# Side-chain replacements in a minibinder against a DUF2141 protein

A binding site made of loops poses a chemical problem: its greasy side chains need shelter from water, while its exposed backbone needs hydrogen-bond partners. Here those loops belong to a DUF2141 domain-containing protein from Gammaproteobacteria, and the binder is a 73-residue helical miniprotein. All structures and effects on binding are computational predictions, not measurements.

Target sequence: MNIFTCIGLAGFLMMMESTMAKEVTVKVEGVDVKRGGNLMVMLFSEKGFPKKHQDAQQLITVKAEESDMLFVFTTELNEFALKVLHDENENGKVTKNWTGIMPAEGLGFSNDQKIGLTGPPSYKNAKVSVKDQDTEFSIKLRYP

Starting binder: DGFNEEENEREIEKLFADFEEIMAKLMAALEKRLAELRRKGASEEEFERLRADFRKIFLEALRIFLDELREYQ

This is the structural model for those sequences.
Amino acid sequence: MNIFTCIGLAGFLMMMESTMAKEVTVKVEGVDVKRGGNLMVMLFSEKGFPKKHQDAQQLITVKAEESDMLFVFTTELNEFALKVLHDENENGKVTKNWTGIMPAEGLGFSNDQKIGLTGPPSYKNAKVSVKDQDTEFSIKLRYP
Amino acid sequence: DGFNEEENEREIEKLFADFEEIMAKLMAALEKRLAELRRKGASEEEFERLRADFRKIFLEALRIFLDELREYQ
Repeated sequence: MNIFTCIGLAGFLMMMESTMAKEVTVKVEGVDVKRGGNLMVMLFSEKGFPKKHQDAQQLITVKAEESDMLFVFTTELNEFALKVLHDENENGKVTKNWTGIMPAEGLGFSNDQKIGLTGPPSYKNAKVSVKDQDTEFSIKLRYP
Repeated sequence: DGFNEEENEREIEKLFADFEEIMAKLMAALEKRLAELRRKGASEEEFERLRADFRKIFLEALRIFLDELREYQ
């Protein structure tokens, strides 16, 4: 094996490691199981976060049956945002109350972000990174 | 730093303006629902339920506002 072959193989192996998928564990806390319905746990890149659920890189939907629930994603992203919706009526969307203005369902976001007065958090504020350390994230579900 | 204090003041002013706008929208939604209840001759119990539910919604909006305002301390 000559030096050019070794350099090419080393470069290929380094590229493989930099694109390898990582396991990300998400703990969702504070689930009010009495409300029924599903939890939707979503992993986003910047695209479509937080309102366009169809743009989530990954989405896990399960029955809301425990107050604390664990989820595992496999992603190649080093940076992402997480959103949790307690989808009580199983319509896949954030249900608004009768005013049409404020959410009626539980929501949670990465980086301890919350619904603000004029809407959900930005990707910039919600994003987290697995590059150096953490592959485990906690999200607290908050209800109106 | 004086520059950061000016930025803070503008953000606080915007937060108050946003709160006023949200409160106006919530009040408009309440008035619409009250008018509906009056037209159908709703019971006092129905009016009381609406007022209680609106109070809960108002307090949630106020809580969000105060939480955001606290970030500028």

Binder helices 1 and 2 meet two stretches of the target, one around Trp98 and one around Leu117. Every residue numbered above 73 below belongs to the target, and the rest to the binder. Each mutant is made from, and compared with, the best design so far, called the incumbent.

## Asp53 to Tyr

Following replacement of Asp53 by Tyr, predicted binding is greatly reduced. Asp53, on helix 2, only grazes target Trp98, and the mutant cannot be placed reliably on the target. A bulky ring may crowd the tryptophan.

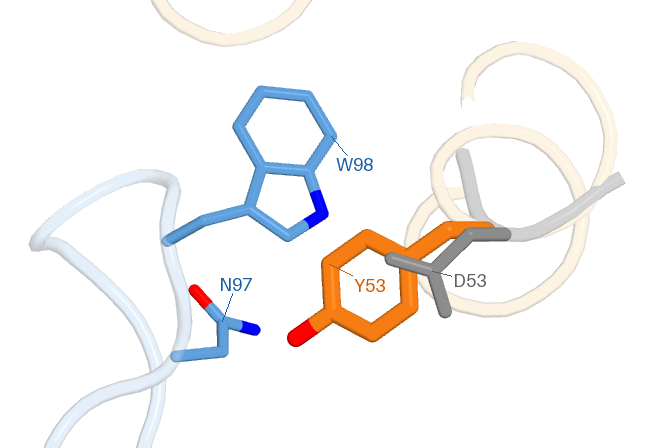
Asp53 to Tyr, laid onto the earlier design's pose near target Asn97 and Trp98, with the old side chain gray, the new one orange and target residues blue. In every panel, a dashed line is a polar contact in that particular model; only those that persist from model to model count as bonds in the text.

## Asp18 to Pro and Leu26 to Phe

This mutant is predicted to bind far worse. On helix 1, Asp18 rests against target Thr118, and Leu26 against Thr99, Ile101 and Met102. No dependable complex emerges. Proline could disrupt the helix, and phenylalanine could overfill the leucine's space.

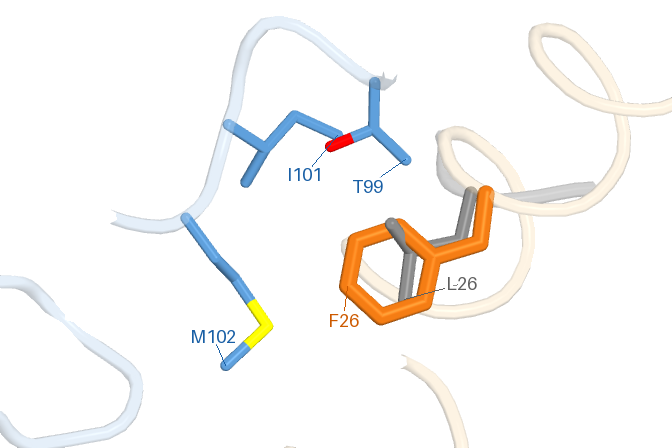
Leu26 to Phe, with target Thr99, Ile101 and Met102.

## Phe19 to Met and Glu68 to Tyr

Introduced together, these replacements are a predicted setback. Met19 keeps the contact that Phe19 makes with target Leu117. On helix 2, Tyr68 still lies against Gly116 but loses the glutamate's hydrogen bond to the Leu117 backbone. Either change could be responsible.

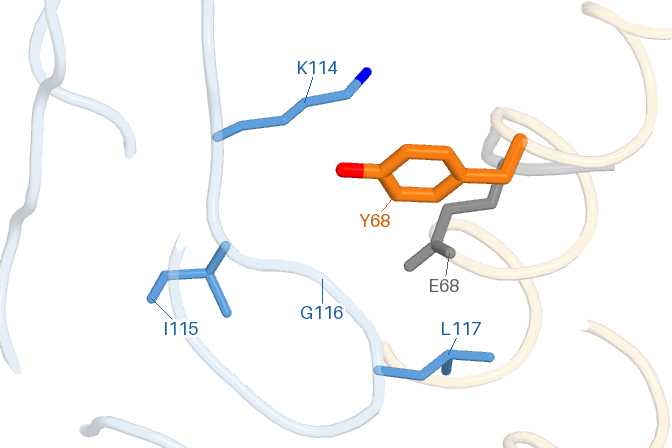
Glu68 to Tyr, with target Lys114 through Leu117.

## Leu15 to Glu

Compared with the incumbent, the Glu15 mutant shows essentially no change in predicted affinity. Both side chains merely brush target Leu117 from helix 1, so the new charge can probably stay in water.

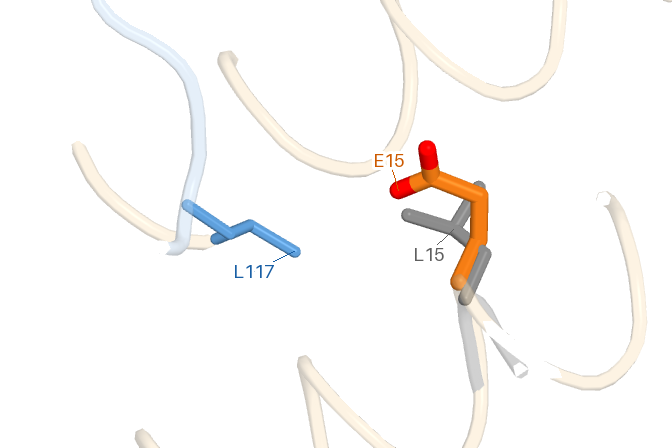
Leu15 to Glu, with target Leu117.

## Glu68 to Phe

With Phe in place of Glu68, modelled binding is reduced. The ring lies against target Ile115 and Gly116 but cannot form the hydrogen bond to Leu117. Binder Arg63 also comes close to target Arg142, and repulsion between them may add to the cost.

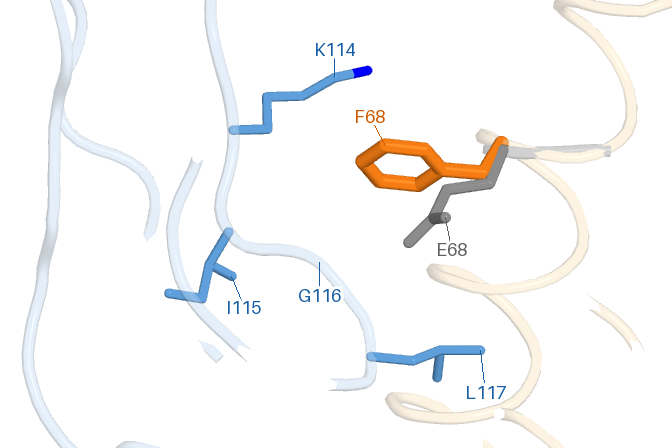
Glu68 to Phe, with target Lys114 through Leu117.

## Arg33 to Val and Asp53 to Asn

The double mutant is expected to bind much worse. Valine, like the arginine it replaces on helix 1, touches target Trp98, and Asn53 gains a hydrogen bond to that residue. These contacts do not explain the loss, though short, branched valine may cover the indole ring less well.

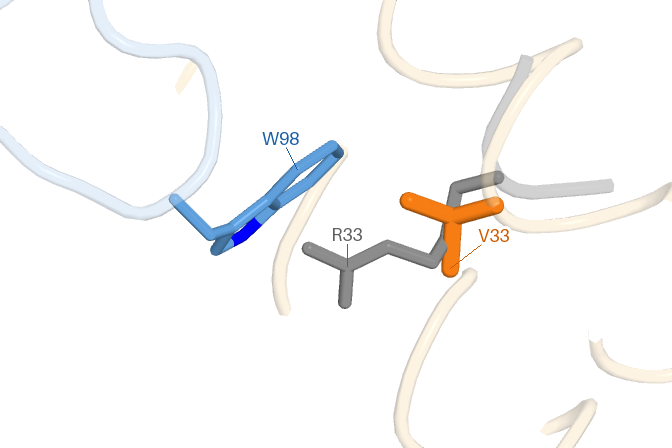
Arg33 to Val, with target Trp98.

## Leu26 to Val and Phe54 to Tyr

In this binder, the pair is a large predicted setback, and the binding geometry becomes uncertain. Valine may fall short of target Thr99, Ile101 and Met102, which Leu26 reaches. Phe54, on helix 2, lies against Trp98, where an added hydroxyl may be hard to accommodate.

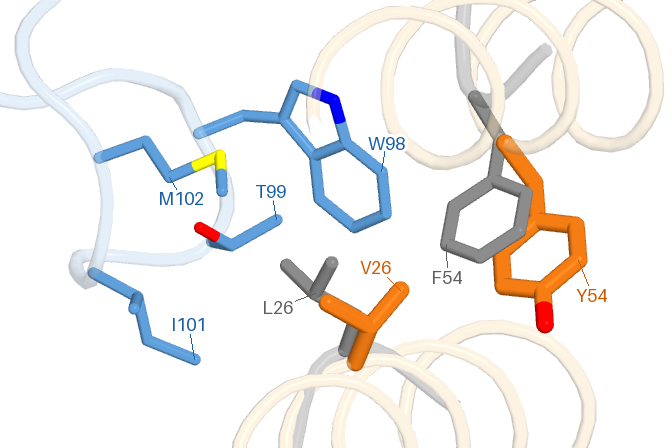
Leu26 to Val and Phe54 to Tyr, with target Trp98, Thr99, Ile101 and Met102.

## Phe54 to Lys and Lys56 to Tyr

Relative to the incumbent, this mutant shows a large loss of computed affinity. Lys54 gives up the contact with target Trp98, while position 56 on helix 2, previously free, now touches Pro144 and hydrogen-bonds to its backbone. Elsewhere, binder Asp53 settles against Trp98 and Ile57 against Met102, but Lys25 leaves Ile101 and Ala61 leaves Met102. The new contacts apparently cannot offset those lost.

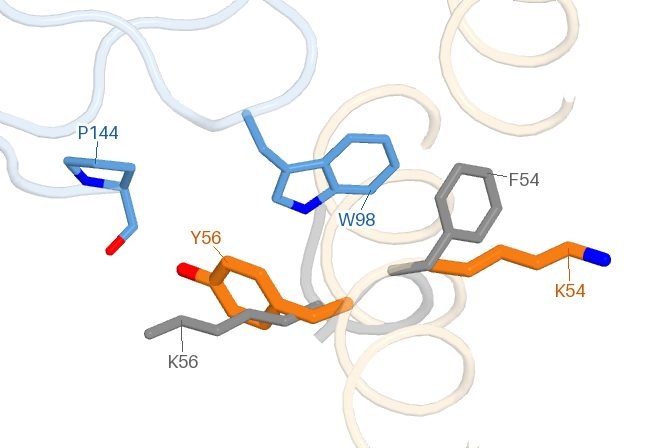
Lys56 to Tyr and Phe54 to Lys, with target Trp98 and Pro144.

## Phe54 to Trp and Ile57 to Arg

Following these replacements, predicted binding falls sharply, and no trustworthy complex is obtained. In the incumbent, both residues contact target Trp98, and Ile57 also meets Thr99. A larger ring and a new charge may each disturb this hydrophobic cluster.

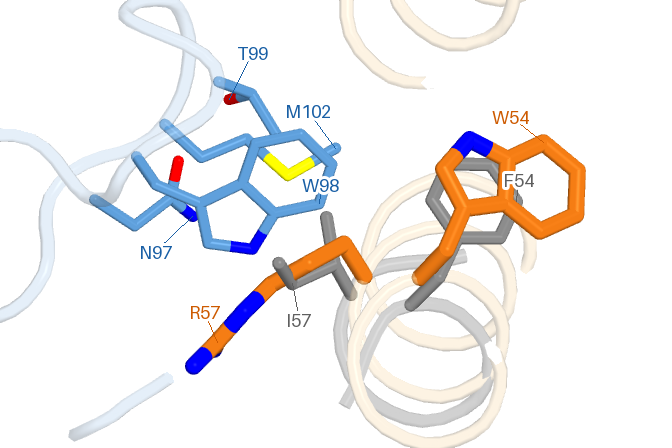
Ile57 to Arg and Phe54 to Trp, with target Asn97, Trp98, Thr99 and Met102.

## Leu26 to Trp

The Trp26 mutant is predicted to bind far worse, with no well-defined position on the target. This single replacement implicates position 26 directly. The space against target Thr99, Ile101 and Met102 seems to fit leucine too closely to admit an indole.

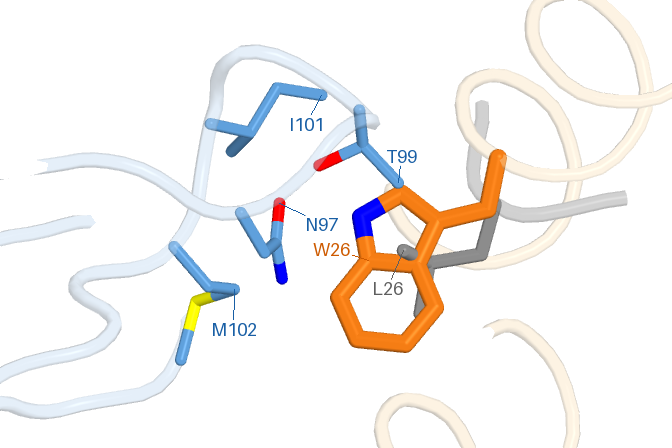
Leu26 to Trp, with target Asn97, Thr99, Ile101 and Met102.

## Glu68 to Met

Introduced alone, Met68 is a neutral change for predicted binding. It loses the backbone hydrogen bond but lies against both target Gly116 and Leu117. That bond is therefore dispensable in the model, perhaps because a flexible chain can compensate with nonpolar contact where the phenylalanine ring cannot.

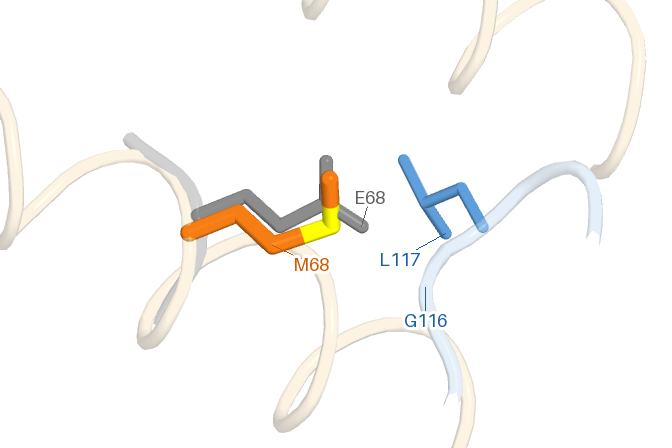
Glu68 to Met, with target Gly116 and Leu117.

## Phe54 to Arg

Against the incumbent, the Arg54 mutant shows a loss of modelled affinity. Arginine makes no lasting contact with the target. Binder Asp53 moves against Trp98, and Lys25 loses Ile101. Although arginine can stack on tryptophan, here it appears unable to stand in for the phenyl ring.

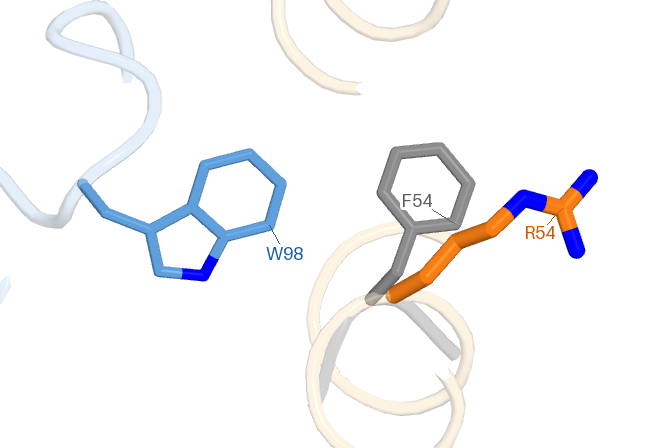
Phe54 to Arg, with target Trp98.

## Ile22 to Leu

Following replacement of Ile22 by Leu, predicted binding is enhanced, and this mutant becomes the incumbent. Both isomers, on helix 1, only skim target Ile101 and Leu117. Binder Asp18 gains contact with Leu117, while Lys25 loses Ile101. Direct contacts do not account for the gain, but leucine favors helices more than isoleucine does and may seat helix 1 better.

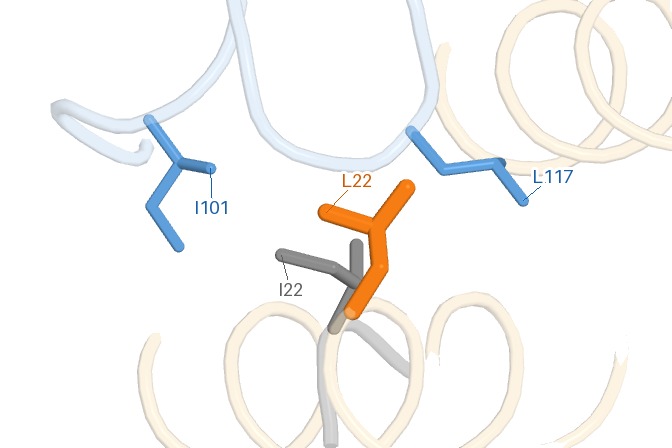
Ile22 to Leu, with target Ile101 and Leu117.

## Arg33 to Lys and Asp53 to Ser

This mutant is predicted to bind better, and both replacements join Leu22 in the new incumbent. Lys33 retains the contact with target Trp98, while Ser53 turns a glancing contact into a hydrogen bond. A long chain and a small polar group plausibly suit the two positions beside the indole. Neither can be credited alone, and the earlier Val33 and Asn53 mutant shows that a hydrogen bond here is no guarantee.

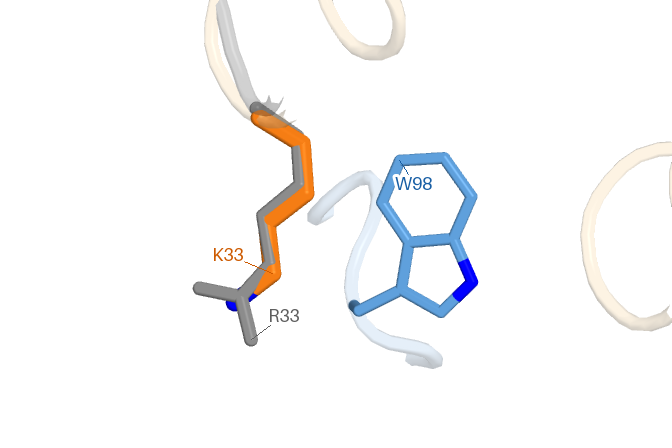
Arg33 to Lys, with target Trp98.

## Asp67 to Val and Glu68 to Met

Introduced into the new incumbent, this pair is neutral for computed binding and is not retained. Val67, on helix 2, drops the aspartate's faint contact with target Lys114. Met68 again trades the backbone hydrogen bond for contact with Gly116 and Leu117, apparently an even exchange.

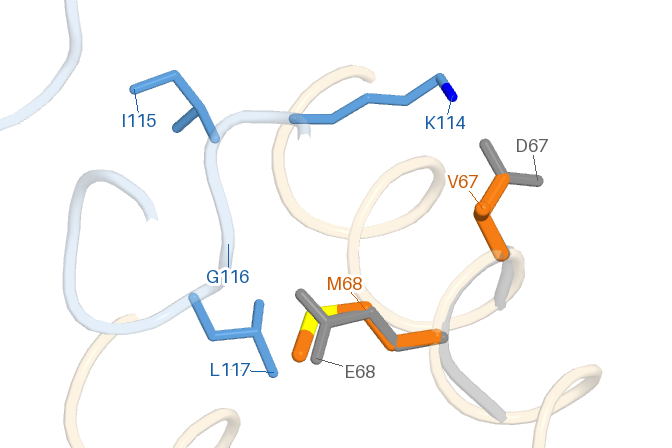
Glu68 to Met and Asp67 to Val, with target Lys114 through Leu117.

## Phe54 to His

In comparison to the incumbent, the His54 mutant loses predicted affinity. Histidine still lies against target Trp98, and binder Ser53 now does too. Contact alone is evidently insufficient, and the smaller, more polar ring probably provides poorer hydrophobic cover.

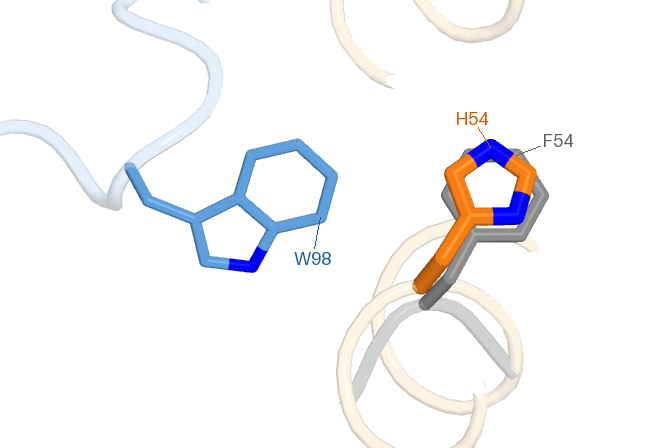
Phe54 to His, with target Trp98.

## Phe19 to Thr and Glu68 to Trp

After these replacements, modelled binding is greatly reduced. Thr19 scarcely reaches target Leu117, which Phe19 covers, and Trp68 touches Gly116 without the glutamate's hydrogen bond. Both changes take an interaction from Leu117, so they may share the cost.

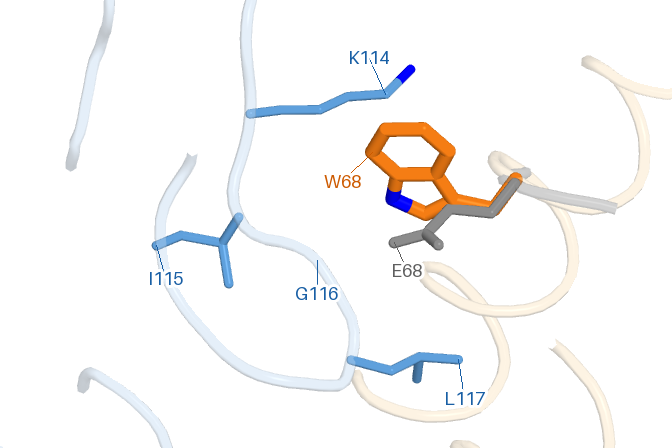
Glu68 to Trp, with target Lys114 through Leu117.

## Ala29 to Leu and Lys33 to Tyr

This mutant is expected to bind far worse, and its placement on the target is unreliable. On helix 1, Ala29 sits against target Thr99 and Lys33 against Trp98. Bulkier side chains on successive turns may keep the helix from approaching the loop.

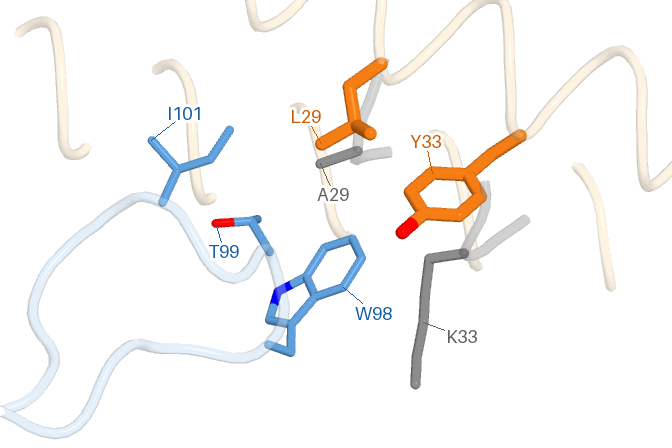
Ala29 to Leu and Lys33 to Tyr, with target Trp98, Thr99 and Ile101.

## Leu15 to Tyr and Phe54 to Leu

Together, these replacements are a major setback for predicted binding. In this incumbent Leu15 rests against target Leu117, which Tyr15 only brushes. Leu54 keeps contact with Trp98 but lacks a flat aromatic face. Either loss of fit could matter.

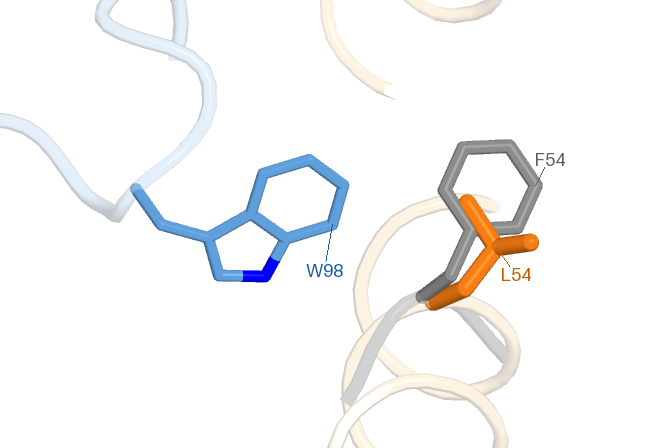
Phe54 to Leu, with target Trp98.

## The final design

The best design carries Ile22 to Leu, Arg33 to Lys and Asp53 to Ser. It is predicted to bind far better than the starting binder, with a confidently modelled interface.

Final binder: DGFNEEENEREIEKLFADFEELMAKLMAALEKKLAELRRKGASEEEFERLRASFRKIFLEALRIFLDELREYQ

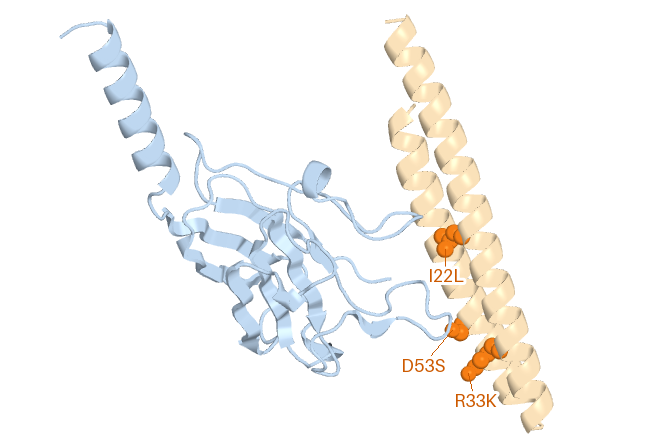
The final complex, with the target pale blue, the binder pale orange and the side chains that differ from the start as orange spheres.

## What the predictions favor

At target Trp98, the predictions favor a largely hydrophobic enclosure formed by binder Leu30, Leu50, Phe54, Ile57 and the long chain of Lys33, with Ser53 supplying a hydrogen bond. Position 54 prefers phenylalanine: arginine and histidine each lower predicted binding alone, and every double mutant altering it fares much worse. Lys33 and Ser53 are supported as a pair, whereas tyrosine at 53 is strongly disfavored.

Against target Thr99, Ile101 and Met102, the favored surface is compact and aliphatic, with Leu26 at its center and Ala29 and Ala61 alongside. Nearby, position 22 does better with leucine than with isoleucine.

Target Leu117 is covered by binder Leu15, Asp18, Phe19, Ile64 and Phe65, although position 15 tolerates glutamate in the starting design. Position 68 accepts a flexible chain, either glutamate bonding to the backbone or methionine making nonpolar contact.

The predictions argue against charge or polarity at position 54 and against added bulk at 26 or 53. They also disfavor aromatic rings at 68, and new peripheral contacts that come at the expense of the cluster around Trp98.